The binder covers a largely helical surface of a DUF222 domain-containing protein from Actinopolymorpha rutila, where aromatic and aliphatic side chains lie beside a cluster of charged ones.

Target sequence: MTAAALARGELSFKHAQVIAFAVKDLPTWIGPEQRVKAEEYLITWSKRRNPDDVRLLGRALLQYLAPEEWERRLGKELGDAERAAERKRSLRYLANGIPGSETVVIKLPVVEMETLRKMIEALIASDTRPDPDERPLDQKRDSRMRASRSSGWAWPSSC

The starting design is a 64-residue minibinder: SLVERARELLEEIRRGGQSRSTLNNIFGDFIMIKEKAESPEEREEIEELFDEFLDVFTEERRRQ

All structures are models, and every statement about binding is a prediction drawn from them rather than a measurement.

The binder's second helix places Phe27, Ile31 and Met32 against a target patch formed by Trp45, Ala60, Leu61 and Tyr64. Its third helix lays Phe50, Leu54, Phe57 and Thr58 along the target's Trp45 and Leu57, while the binder's Asp51 and Asp55 face the target's Arg48 and Arg49. Each variant is built on and compared with the current lead, initially this design. All mutations are in the binder.

The first variant combines G28W and L54N, and its predicted affinity is severely compromised. No reliable pose emerges. In the lead, Gly28 only grazes target Tyr64, and Leu54 rests on target Trp45, Arg49 and Leu57. Tryptophan may crowd the first site, and asparagine may be too polar for the second.

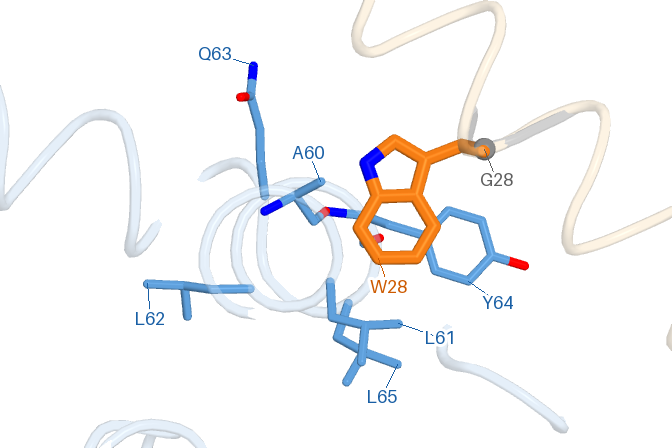
G28W overlaid on the earlier pose near target Ala60 to Leu65, with the old side chain gray, the new one orange and target residues blue. Only one of the repeated predictions is pictured each time, with dashes for its possible hydrogen bonds; some don't hold up in repeat predictions, and the text doesn't count them.

There is reason to expect that D51E with F57Y makes binding stronger. Glu51 keeps the salt bridge and backbone hydrogen bond to target Arg49 but gives up the bridge to Arg48. Tyr57 covers target Leu57 and Ala60, as phenylalanine did. These contacts do not explain the gain, and neither mutation can be credited alone. Both are carried forward in the current lead.

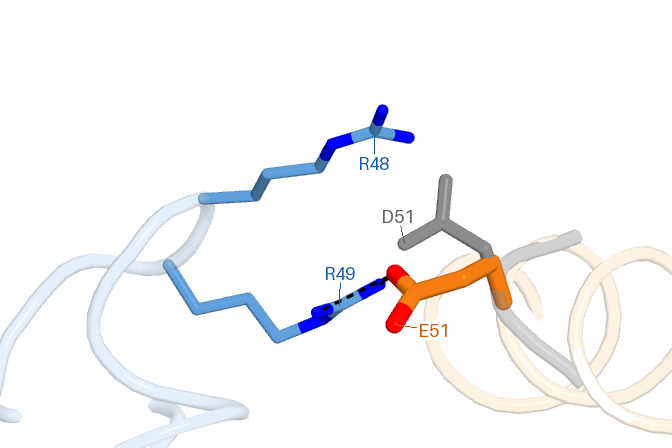
D51E with target Arg48 and Arg49.

The predicted effect of I31F, F50I and L54V is to reduce binding. Phe31 adds target Tyr41 and Leu61 to its partners and Val54 keeps those of leucine, but Ile50 all but loses target Trp45. The binder's Met32 also leaves target Tyr64, and Glu35 loses its hydrogen bond to target Tyr41. Smaller side chains around Trp45 may cost more than the new ring supplies.

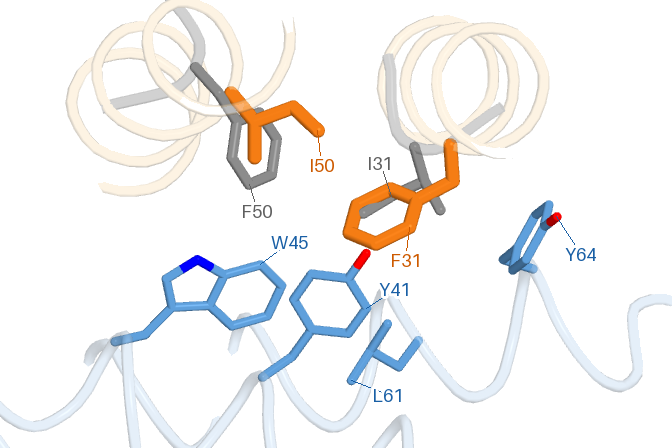
I31F and F50I with target Tyr41, Trp45, Leu61 and Tyr64.

If the binder takes on I31M and E51D, its engagement with the target will likely be preserved. Met31 reaches target Tyr41 in addition to Trp45 and Tyr64, and Asp51 restores the bridge to target Arg48. The binder's Glu35 gains target Tyr64, while Phe27 loses target Leu61. The changes may offset one another, and neither mutation is kept.

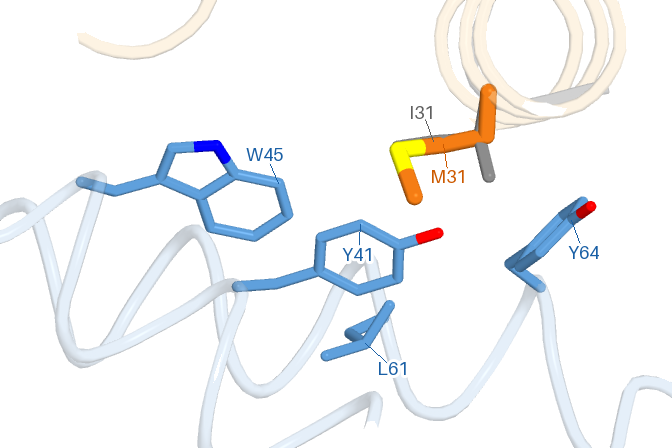
I31M with target Tyr41, Trp45, Leu61 and Tyr64.

With G28W, L54M and D55Q, predicted affinity falls steeply. The model finds no dependable placement. Glutamine cannot reproduce the salt bridge from Asp55 to target Arg49, although methionine keeps position 54 hydrophobic. Both variants containing Trp28 fare badly, which suggests limited room beside target Tyr64 without proving it.

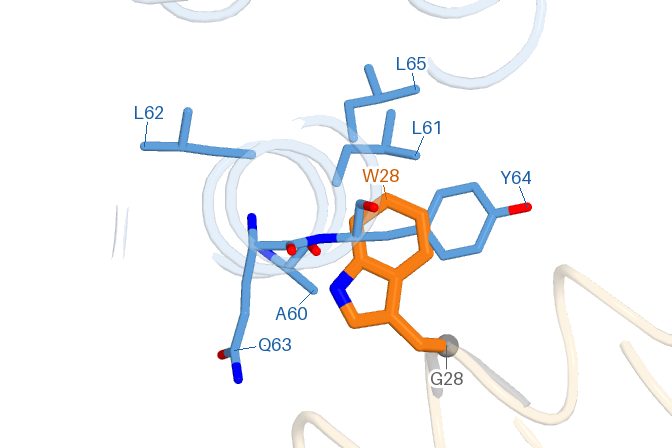
G28W superimposed on the earlier pose beside target Ala60 to Leu65.

G28H together with E51D is expected to make binding weaker. His28 lies against target Gln63 and Tyr64 and hydrogen bonds to the Tyr64 backbone, and Asp51 pairs with both target arginines. The added contacts do not account for the decline. Since E51D is tolerated alongside I31M, histidine is the likelier cause.

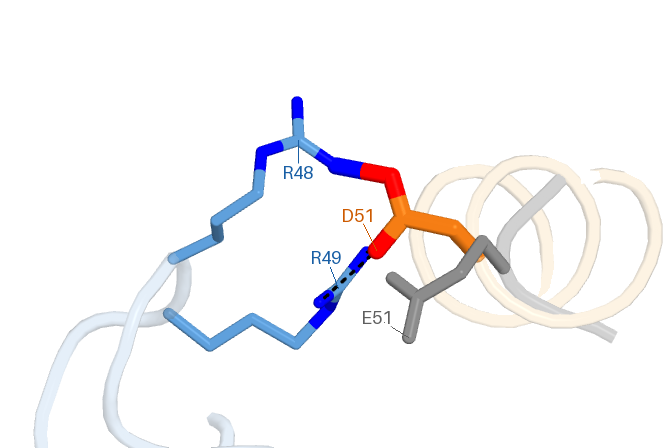
E51D with target Arg48 and Arg49.

What E35T and E51V do, in the model, is sharply reduce binding. The complex has no well-defined pose. In the lead, Glu35 pairs with target Lys37 and hydrogen bonds to Tyr41, and Glu51 pairs with target Arg49. Short, uncharged side chains plausibly forfeit polar anchors on both helices.

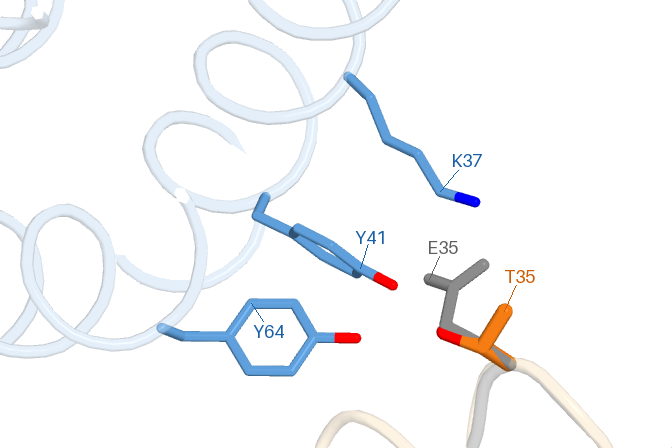
E35T overlaid on the earlier pose with target Lys37, Tyr41 and Tyr64.

If the binder acquires G28N, I31M and T58I, its engagement is predicted to be enhanced. Asn28 hydrogen bonds to target Gln63 and rests on Tyr64, where glycine offered almost nothing. Met31 again extends to target Tyr41, and Ile58 adds target Arg49 to the Asp53 and Leu57 that threonine touched. The binder's Phe27 trades target Trp45 and Leu61 for Tyr64, Glu35 also engages Tyr64, and Asn24 loses its hydrogen bond to target Gln63. Fuller packing on both helices may explain the gain, though no mutation is isolated. All three enter the current lead.

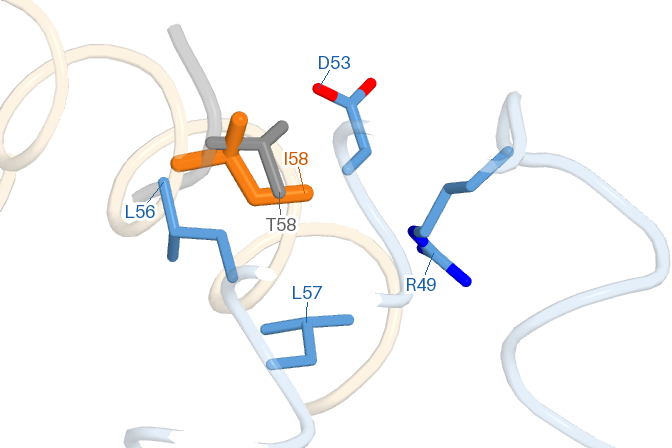
T58I with target Arg49, Asp53, Leu56 and Leu57.

Predicted affinity for E51I with L54V is compromised. Ile51 leans on target Arg48 and keeps the backbone hydrogen bond to Arg49, but cannot form a salt bridge. The shorter Val54 no longer reaches target Trp45. Either loss could weaken the hold of the third helix.

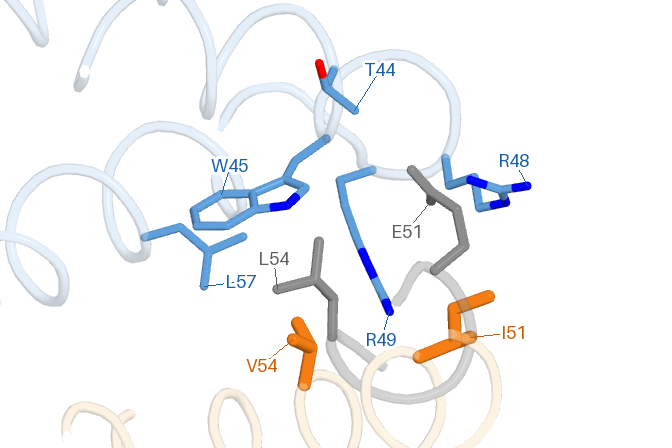
L54V and E51I with target Thr44, Trp45, Arg48, Arg49 and Leu57.

There is reason to expect that M31L with E51Y makes binding much weaker. Leu31 retains target Trp45 and Tyr64 but loses Tyr41. Tyr51 lies against target Arg48 with neither of glutamate's bonds to Arg49, and the binder's Leu54 also loses that arginine. This retreat from Arg49 is a plausible contributor.

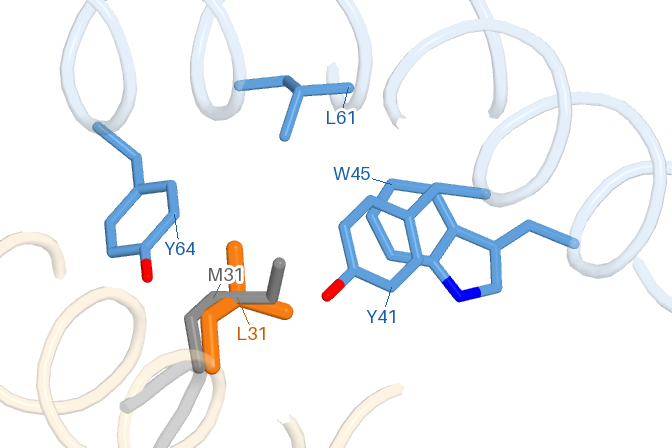
M31L with target Tyr41, Trp45, Leu61 and Tyr64.

The computed effect of N24G, F27L and D55W is a large reduction in binding. No credible pose is obtained. The mutations remove the side chain that meets target Gln63, the ring that covers target Ala60 and Tyr64, and an acid paired with target Arg49. Their separate costs are unknown.

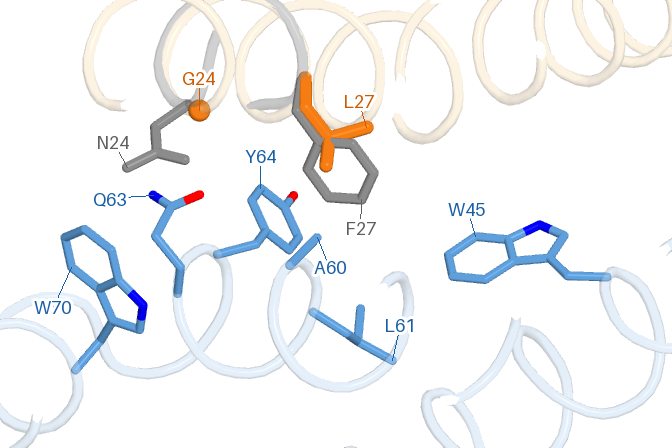
F27L and N24G overlaid on the earlier pose with target Trp45, Ala60, Leu61, Gln63, Tyr64 and Trp70.

If the binder takes on E51W and R62F, its engagement will likely be severely impaired. The model cannot place it with confidence. Glu51 and Arg62 form salt bridges in the lead, to target Arg49 and Asp53 respectively. Aromatic rings supply neither charge, which may leave this part of the target poorly matched.

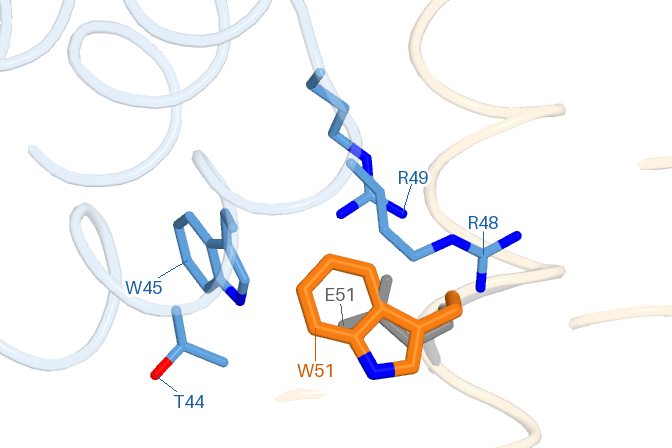
E51W superimposed on the earlier pose with target Thr44, Trp45, Arg48 and Arg49.

For N28I with E47D, predicted affinity is lower. Position 47 makes no lasting target contact with either acid. Ile28 stays on target Tyr64 but cannot hydrogen bond to Gln63, which bonds to the binder's Asn24 instead, and Phe27 loses target Tyr64. Position 28 is the more probable source of the decline.

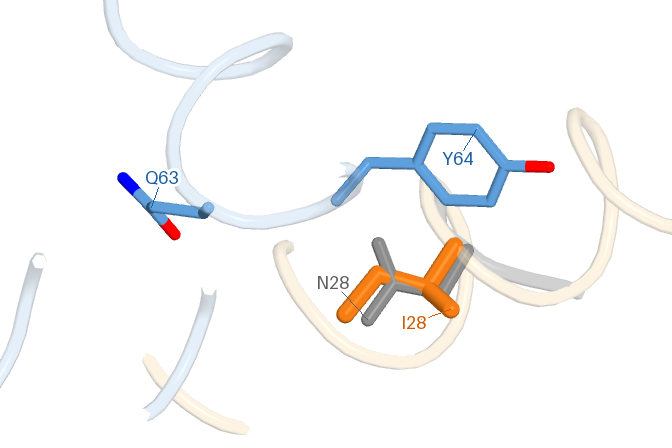
N28I with target Gln63 and Tyr64.

The combination of F27M, E51W and D55W is expected to make binding far weaker. It yields no trustworthy pose. Both acids that pair with target Arg49 become bulky and neutral, and the ring over target Ala60 and Tyr64 disappears. Lost charge pairing and crowding are both possible causes.

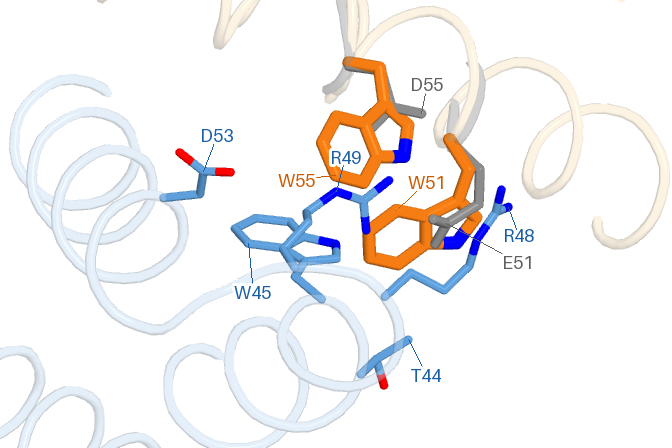
D55W and E51W overlaid on the earlier pose with target Thr44, Trp45, Arg48, Arg49 and Asp53.

What R20H and F50L do, according to the model, is leave binding about as it was. Neither residue at position 20 steadily touches the target. Leu50 rests on target Trp45 as phenylalanine did, and the binder's Lys34 picks up target Tyr41. An aromatic ring thus appears dispensable at position 50 when hydrophobic contact is maintained. The current lead is retained.

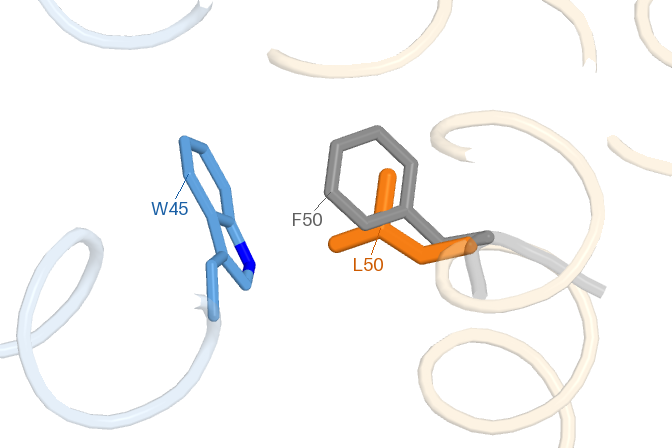
F50L with target Trp45.

With F27I and E51H in the binder, engagement will likely be greatly impaired. The pose shifts, Ile27 has no stable target contact, and the binder's Asn24 leaves target Gln63. His51 hydrogen bonds to target Arg48 and Arg49 but forms no salt bridge. Those bonds apparently cannot make up for the missing ring and charge.

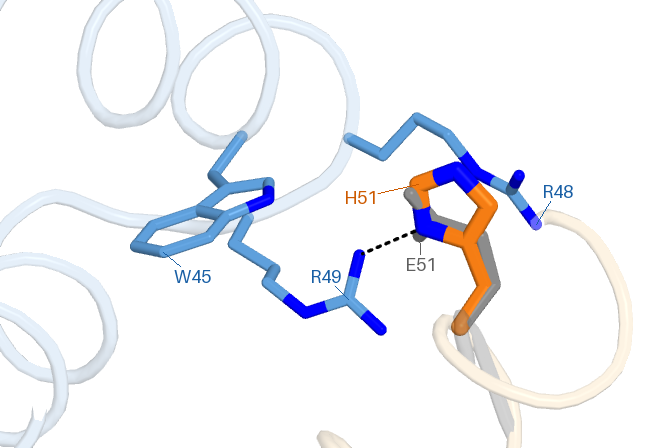
E51H with target Trp45, Arg48 and Arg49, the old binder laid onto the new pose.

Predicted affinity for E51D, L54G and I58R is heavily compromised. No pose is well supported. Aspartate at position 51 is compatible with earlier modelled complexes, so the other mutations are more suspect. Glycine removes the side chain spanning target Trp45, Arg49 and Leu57 and tends to destabilize helices, while Arg58 would bring positive charge near target Arg49.

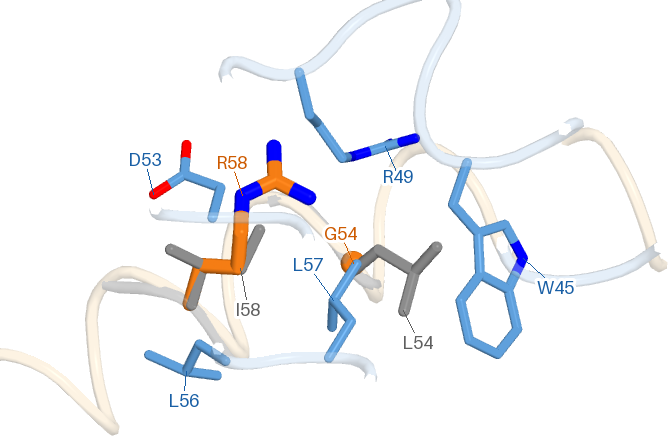
I58R and L54G overlaid on the earlier pose with target Trp45, Arg49, Asp53, Leu56 and Leu57.

There is reason to expect that F50Y with Y57F makes binding weaker. Tyr50 hydrogen bonds to target Trp45 in place of packing against it. Phe57 keeps target Leu57 and Ala60 but lacks the Leu56 contact that tyrosine makes in the current lead. The binder's Glu35 also loses its hydrogen bond to target Tyr41. Reduced hydrophobic coverage at either mutated site may be responsible.

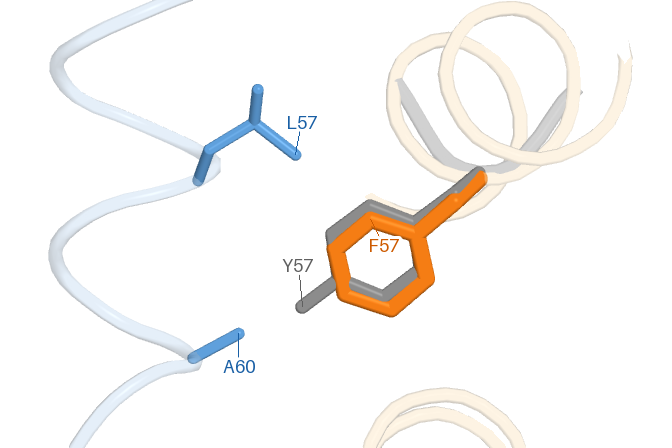
Y57F with target Leu57 and Ala60, the old binder laid onto the new pose.

The predicted effect of N28K and L54E is to reduce binding substantially. Lys28 lies along target Gln63 and Tyr64 without asparagine's hydrogen bond. Glu54 bridges to target Arg48 and Arg49 and hydrogen bonds to Trp45, but abandons Leu57. Meanwhile the binder's Glu51 loses its salt bridge and Met31 leaves target Trp45. The new acid may compete with Glu51 while placing charge on a hydrophobic patch.

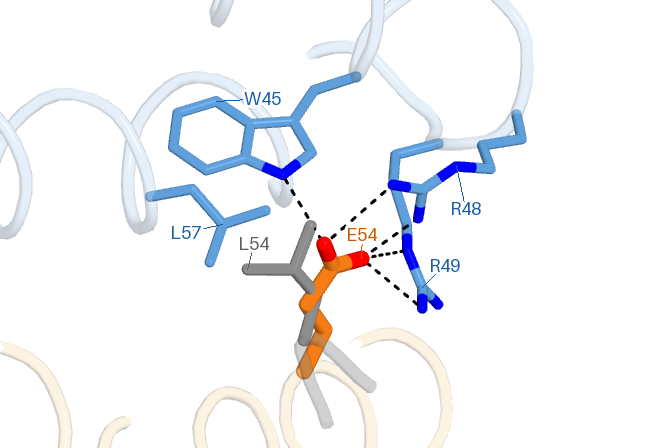
L54E with target Trp45, Arg48, Arg49 and Leu57.

The best design overall carries G28N, I31M, D51E, F57Y and T58I. It is predicted to bind far better than the starting design, and its interface is modelled with confidence.

Final sequence: SLVERARELLEEIRRGGQSRSTLNNIFNDFMMIKEKAESPEEREEIEELFEEFLDVYIEERRRQ

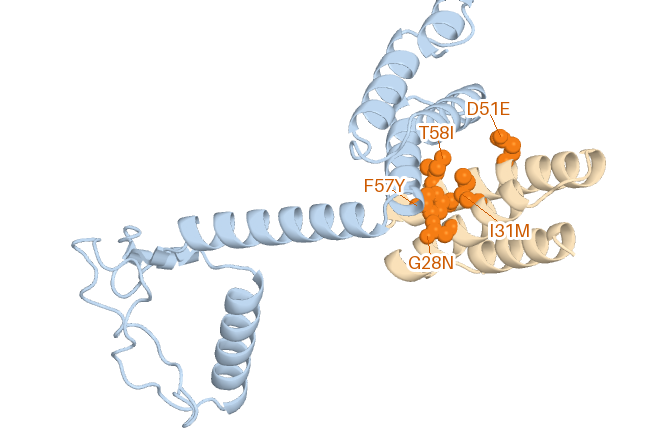
The final complex, with the target pale blue, the binder pale orange and side chains that differ from the start as orange spheres.

The predictions favor continuous hydrophobic coverage bordered by matched charges, although the role of any one position remains an inference from combined mutations. On the binder's second helix, they favor phenylalanine at 27 over target Ala60 and Tyr64, a small polar residue such as asparagine at 28 for target Gln63, and methionine at 31 across target Tyr41, Trp45 and Tyr64. Glutamate at 35 adds hydrogen bonds to both tyrosines.

On the third helix, they favor phenylalanine or leucine at 50 against target Trp45, leucine at 54 between target Trp45 and Leu57, and tyrosine at 57 with isoleucine at 58 around target Leu57. Acids at binder positions 51 and 55 suit target Arg49, and arginine at 62 suits target Asp53. The predictions disfavor neutral replacements for these charges, bulky residues at 28, loss of the ring at 27, and small or polar residues at 54, even when the substitution brings new contacts of its own.